Side-chain recognition between a minibinder and a thioesterase domain-containing protein

The target, a thioesterase domain-containing protein or one domain of it: MRHFYSCPLRWSDMDAFGHVNNAVFVRYLEEARIDFMRRLAPGDGSPAFSGGSVVARHEIDYVRQLVHRHAPVTVELWVTKISAASMTVAYEVKDEDTLYLRASTVVVPFDFAEERPRRLTAEEKAILKKYLDGQEEPDGRERSGDQESFEEGTVAV

The starting design, an 86-residue minibinder: GELRLEDYEVVATLASGRTLRFRPSDLPSPDMAAVVVPPAEAAPYRDVDVDVDAGELIVIVHRDRLWIVDGDGRQASYPAELRRLQ

A model of the two together, with the target as the first chain:
Amino acid sequence: MRHFYSCPLRWSDMDAFGHVNNAVFVRYLEEARIDFMRRLAPGDGSPAFSGGSVVARHEIDYVRQLVHRHAPVTVELWVTKISAASMTVAYEVKDEDTLYLRASTVVVPFDFAEERPRRLTAEEKAILKKYLDGQEEPDGRERSGDQESFEEGTVAV
Amino acid sequence: GELRLEDYEVVATLASGRTLRFRPSDLPSPDMAAVVVPPAEAAPYRDVDVDVDAGELIVIVHRDRLWIVDGDGRQASYPAELRRLQ
């Protein structure tokens, strides 16, 4: 599966050349990633990654310049690698007509209260596997029933 | 006085007493940094208490500690500090 985030643009996101600043794209990726991580929340109502995470690497291809508009862009996000203590996520920033950016991010779970890295849990890995390589689920002919459960299950305090 | 990050390095002390050195310009922020170390660049980490052959290492600098995490999720930590280059 892929995760879809509707990303609003702000007028202040433009640089002196009239396009979304390259650094602002990194913020769009961060917002999409935080939104995706809500799916990793434990079933007991605790927030996902409540201890936090750190980014170890970004790789970014700037494909087309993005100019401010009222309509949001979509950030599609999926998983390309799952390790014992890290994950790699991939992104496309696009609309119906245009791909603006491709990226990947290496993310490490990091407990800021304990000030240490931590391992991904078996539950986190199981969820991440659903998004591996952006593919449909193995029984993809029956995908119509799953869409609302992910959206309703991601709201946390 | 004017503080310039190019005049400093991060120094971490391994259990063997050997030091690892990083430039702040190679770090994403002054008080938290993480980098991926591919296997071809793992030689400086041979004295650490993780499996350097278990895929890529992740090296994290947070405050006064350096953490090293291997591909199997083993981790070790060492004291780290910012030192002025002379």

The site on the target comprised strand residues Val54 to His58, Val106, Val108, Phe110 and Glu115 to Pro117, bordered by loop residues Ser83 to Ser86, Phe112, Arg118 and Arg119. All structures and binding outcomes described here came from computation, and none was measured. Each variant was made from, and compared with, the current lead, initially the starting design. Mutations always refer to the binder.

1. Q75K replaced a strand glutamine that lay against target Pro117 and hydrogen-bonded to its backbone. The modelled interface was essentially unchanged, and the mutation was not kept. Lysine preserved both interactions, and its positive charge came close to target Arg116 with no evident net cost.

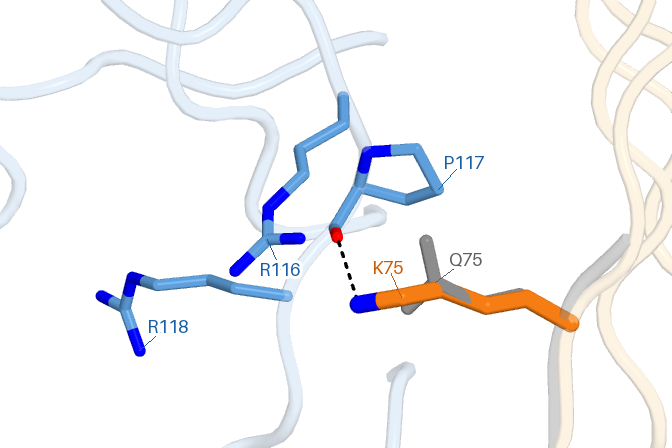
Q75K is shown near target Arg116, Pro117 and Arg118, with the old side chain gray, the new one orange and target residues blue, as in all close-ups. Dashes in these pictures mark polar contacts in a single prediction; the text follows the consensus of the predictions, so the two can differ.

2. E56W, I58P and Q75L were introduced together. Loop residue Glu56 had formed a salt bridge with target Lys81, Ile58 had rested on target Val108, and Gln75 on target Pro117. The variant scored far below the current lead and could not be placed reliably on the target. Proline may have disrupted the strand at position 58, but its effect was not separable from the others.

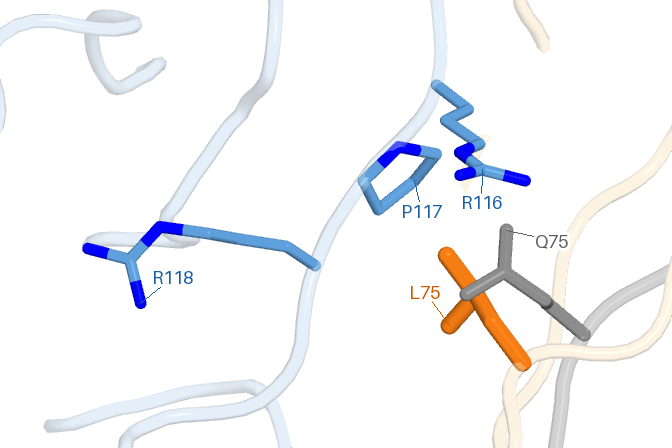
Q75L is shown with target Arg116, Pro117 and Arg118.

3. I58E put a carboxylate in place of the isoleucine touching target Val108. The predicted effect was negative, and the binding geometry became uncertain. A valine offers no compensation for stripping water from a charge, which suggested that this position needed a nonpolar side chain.

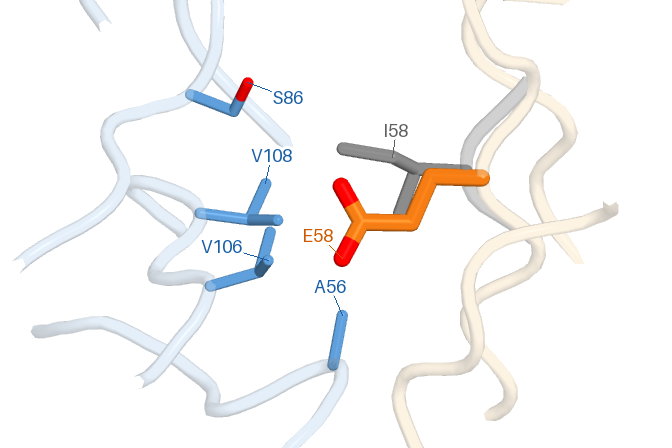
I58E, overlaid on the earlier pose, is shown with target Ala56, Ser86, Val106 and Val108.

4. I60A shortened a strand residue that contacted target Val108, Phe110 and Pro117. This was computed to be unfavorable, and no dependable pose emerged. Alanine is nonpolar but probably too small to span these residues, so size appeared to matter as well as hydrophobicity.

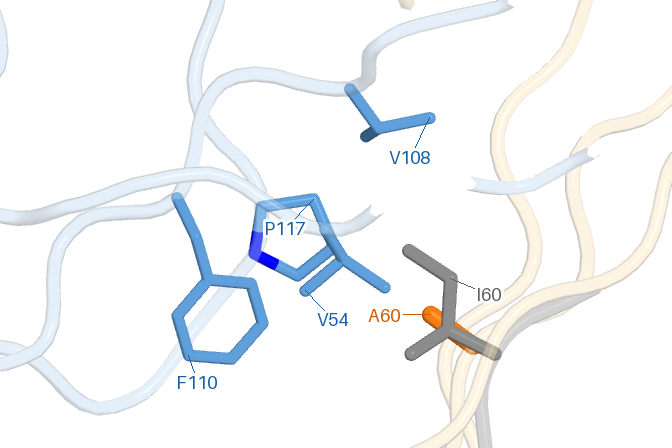
I60A is shown among target Val54, Val108, Phe110 and Pro117.

5. L85I altered a loop residue with no persistent target contact. The mutation was predicted to be harmless but brought no gain, and the current lead stood. Isoleucine likewise made no lasting contact, leaving the target little means of distinguishing the two isomers.

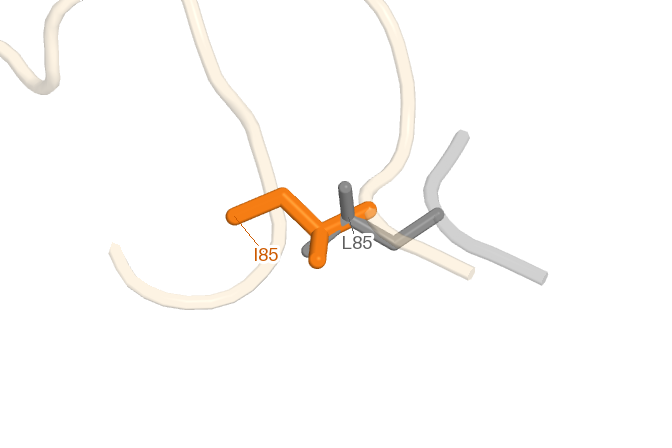
L85I is shown, with no target residue near enough to be drawn.

6. I58S, G71A and Q75L changed the binder's contacts with target Val108 and Pro117, along with a loop glycine that grazed target Ser83 and Ala84. The modelled interface deteriorated. Ser58 only brushed target Ala85, Ser86 and Val108, while Leu75 still lay against Pro117 but lost the hydrogen bond. Ala71 gained a backbone-to-backbone hydrogen bond with target Ala84. Poorer coverage of Val108 was a plausible cause, consistent with I58E, although it was not isolated here.

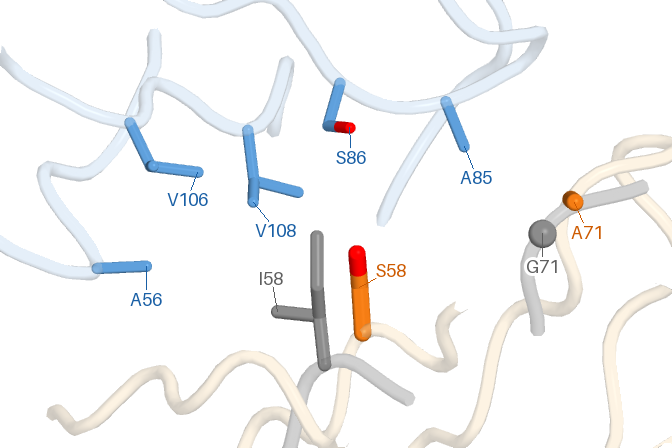
I58S and G71A are shown with target Ala56, Ala85, Ser86, Val106 and Val108.

7. W67N replaced a strand tryptophan that lay against target Arg116 and Pro117 and hydrogen-bonded to the backbone of target Glu115. The variant scored below the current lead, with no trustworthy placement. Asparagine can donate a hydrogen bond, but it probably lacked the reach and broad surface of the indole ring.

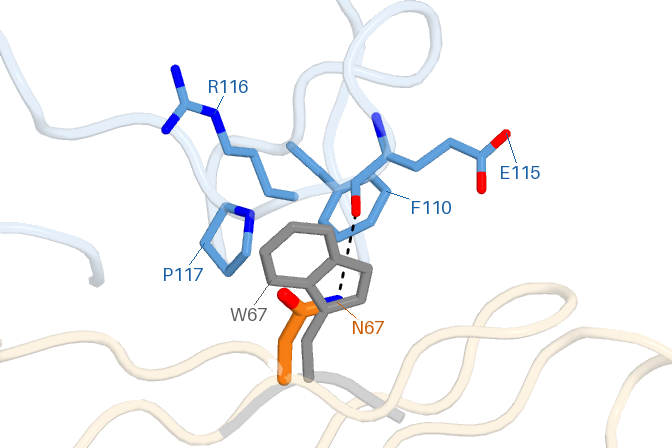
W67N is shown with target Phe110, Glu115, Arg116 and Pro117.

8. W67E exchanged the same tryptophan, with its contacts to target Glu115, Arg116 and Pro117, for an acid. It was predicted to be very harmful, and the pose was again unresolved. Glutamate lacks both the ring and a side-chain hydrogen-bond donor, and repulsion from Glu115 may have made it costlier than asparagine.

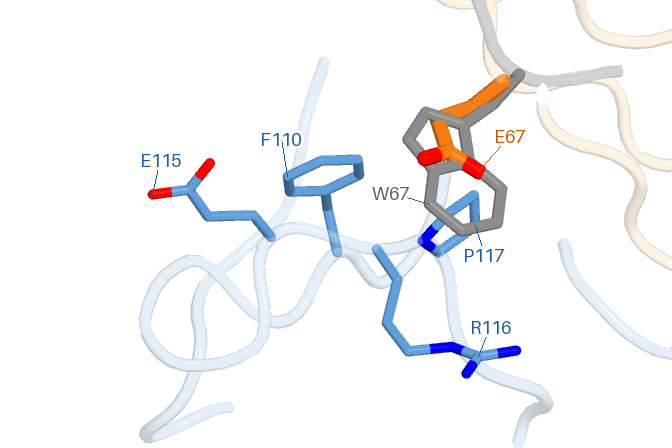
W67E, overlaid on the earlier pose, is shown with target Phe110, Glu115, Arg116 and Pro117.

9. Q75M substituted a thioether for the amide that hydrogen-bonded to the backbone of target Pro117. The modelled interface improved, and this variant became the current lead. Methionine gave up the hydrogen bond but lay along target Pro117, Arg118 and Arg119. Arginine has a hydrocarbon stem beneath its charged tip, so a flexible, uncharged side chain may have found more packing here than glutamine or lysine had.

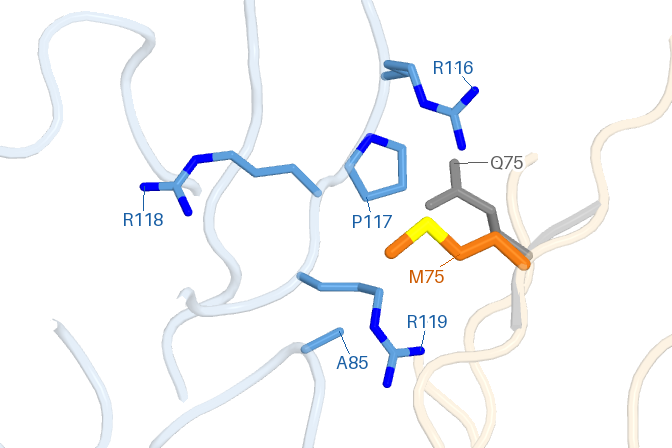
Q75M is shown with target Ala85, Pro117, Arg118 and Arg119.

10. V69E, G71L and D72L altered a strand and its adjoining loop. Val69 had touched target Pro117, Gly71 had skimmed target Ser83 and Ala84, and the backbone of Asp72 had hydrogen-bonded to target Arg119. The predicted effect was strongly negative, and no reliable complex was obtained. A charge against the proline ring or a distorted loop could each have been responsible.

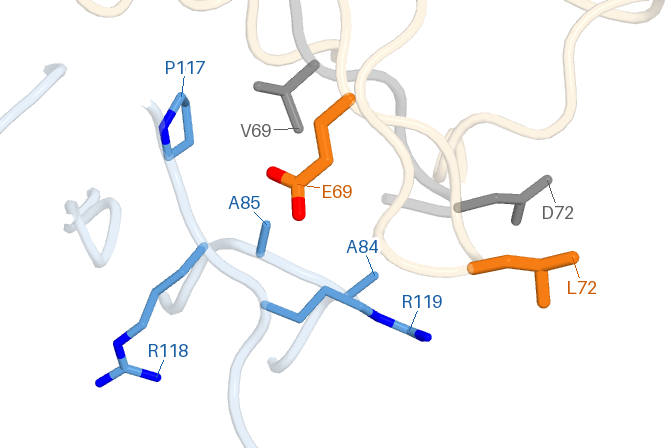
V69E and D72L are shown with target Ala84, Ala85, Pro117, Arg118 and Arg119.

11. H62F replaced a strand histidine resting on target Phe110 and Glu115. The variant scored level with the current lead and was not adopted. Phenylalanine retained both contacts and also reached target Phe112. Either ring appeared to suit the site, and the added contact yielded no clear benefit.

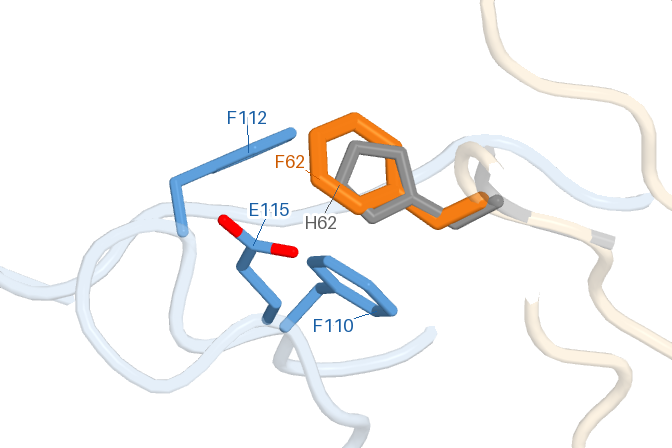
H62F is shown with target Phe110, Phe112 and Glu115.

12. M32W, V36E and I58T changed three nonpolar strand residues. Met32 had contacted target Val54, Phe110 and Phe112; Val36 had covered target Ala56, Arg57 and Val106; and Ile58 had met target Val108. The combination was computed to be highly unfavorable and left the binder's position in doubt. Crowding by tryptophan and added polarity against nonpolar surface were possible causes, but no single mutation could be blamed.

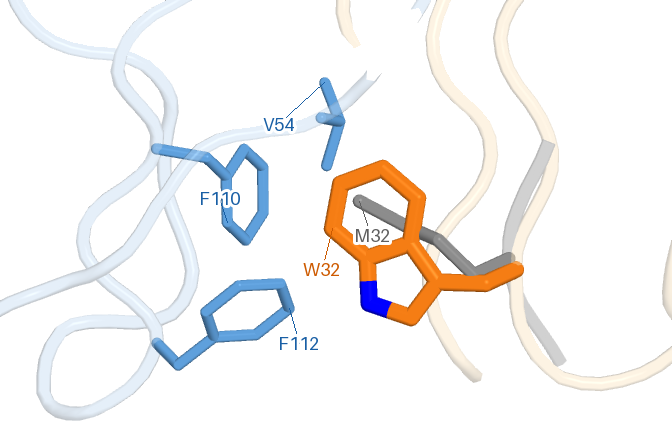
M32W, overlaid on the earlier pose, is shown with target Val54, Phe110 and Phe112.

13. P28M, A34S and H62F were combined. Pro28 had no stable target contact, Ala34 sat on target Ala56, and His62 on target Phe110 and Glu115. The variant scored above the current lead and replaced it, carrying all three mutations forward. Met28 lightly touched target Val54 and Val55, and Ser34 stayed against Ala56 while adding a hydrogen bond to its backbone. Phe62 again reached target Phe112, whereas binder Ile60 lost contact with target Pro117. Because H62F alone had been neutral, the gain probably involved one or both of the other mutations.

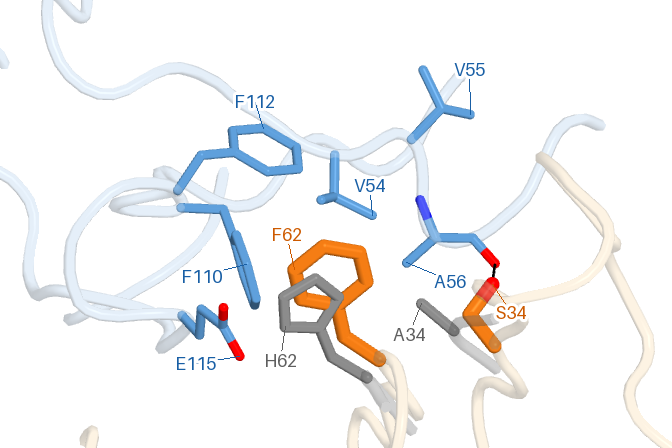
H62F and A34S are shown with target Val54, Val55, Ala56, Phe110, Phe112 and Glu115.

14. L5P and L14F, at positions without lasting target contact, accompanied D26I, where a strand aspartate had only grazed target Val55 to His58. Together they were predicted to be helpful, and the variant became the current lead. Ile26 settled against target Val55, Ala56 and Arg57, and binder Met28 now rested on target Val54, although binder Ser34 lost its contacts with Ala56. Pro5 and Phe14 still made no persistent contact. Better nonpolar coverage of the target strand was a likely explanation, but effects of those two residues on the binder's fold could not be excluded.

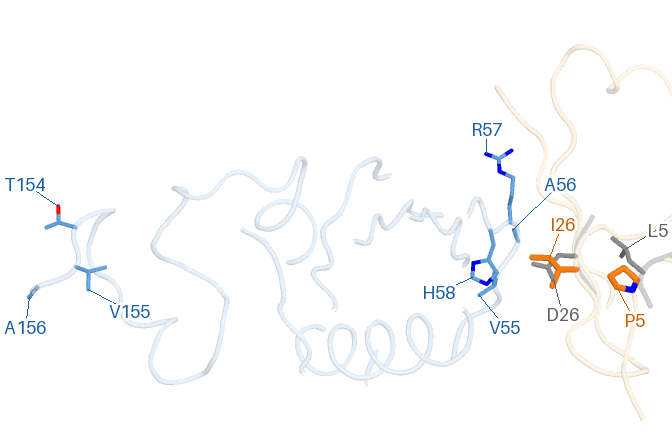
D26I and L5P are shown with target residues including Val55, Ala56, Arg57 and His58.

15. E56V, D72E and G73A were made together. In the current lead, Glu56 formed a salt bridge with target Arg57, and the backbones of Asp72 and Gly73 hydrogen-bonded to target Arg119. The modelled interface deteriorated, so none was retained. Val56 had no steady partner, and Glu72 scarcely reached Arg119. Ala73 kept its hydrogen bond and added contact with target Ala84, while binder Ser34 regained its bond to the backbone of target Ala56. The lost interactions with the two arginines may have outweighed these gains.

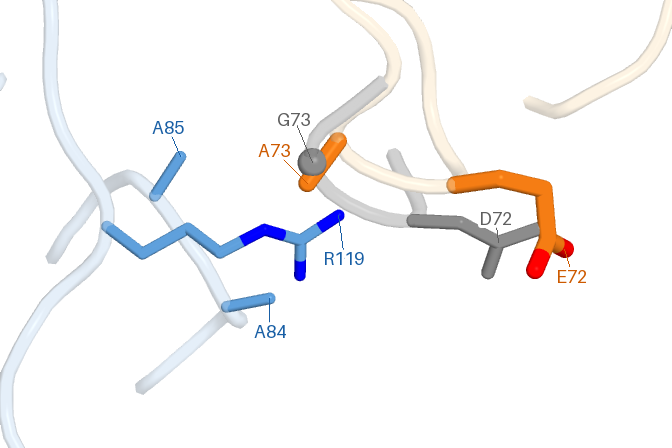
G73A and D72E are shown with target Ala84, Ala85 and Arg119.

16. M75Q restored glutamine where methionine lay against target Pro117 and Arg118. The reversion was computed to be unfavorable and was discarded. Glutamine hydrogen-bonded to target Arg116 and the backbone of Pro117, but the packing was lost. As in variant 9, nonpolar contact appeared more valuable here than hydrogen bonds, for which water competes.

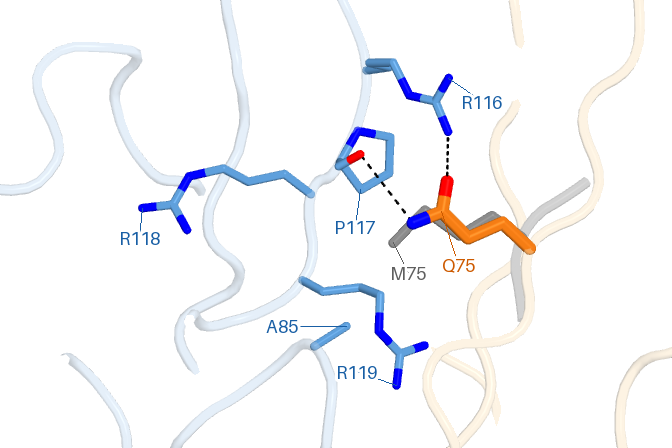
M75Q is shown with target Ala85, Arg116, Pro117, Arg118 and Arg119.

The best design overall was variant 14, which carried L5P, L14F, D26I, P28M, A34S, H62F and Q75M. It scored far above the starting design, and its interface was predicted with confidence.

Its sequence: GELRPEDYEVVATFASGRTLRFRPSILMSPDMASVVVPPAEAAPYRDVDVDVDAGELIVIVFRDRLWIVDGDGRMASYPAELRRLQ

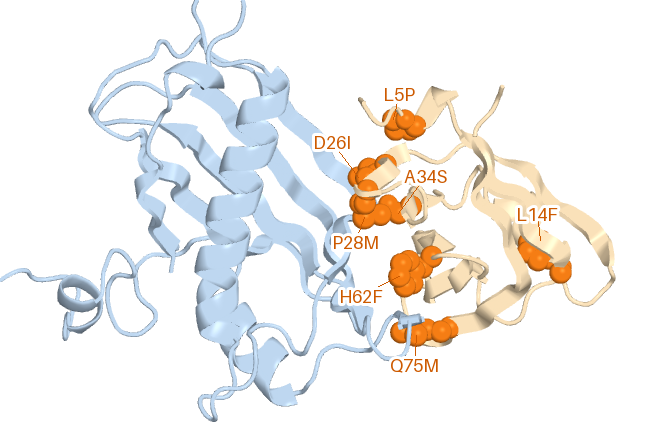
The whole final complex is shown with the target pale blue, the binder pale orange and side chains that differ from the start as orange spheres.

For this target, the predictions favored a nonpolar core. Single mutations supported a sizeable hydrophobic residue at binder position 58, against target Val108, and another at 60, against target Val54, Val108 and Phe110. They also supported Trp67, which combined packing on target Arg116 and Pro117 with a hydrogen bond to the target backbone, and Met75 along target Pro117 and Arg118. Position 62 accepted histidine or phenylalanine beside target Phe110.

Evidence from combined mutations was less direct. It favored binder Ile26 and Met28 along the target strand from Val54 to Arg57, and the retention of binder Met32, Val36 and Val69 against their largely nonpolar partners. Polar interactions completed the final model: binder Ser34 bonded to the backbone of target Val55, the backbone at binder positions 72 and 73 engaged target Arg119, and binder Glu56 and Arg63 formed salt bridges with target Arg57 and Glu115, respectively. The predictions argued against placing charged or small polar residues in the core, shrinking Ile60, or trading nonpolar packing at position 75 for hydrogen bonds.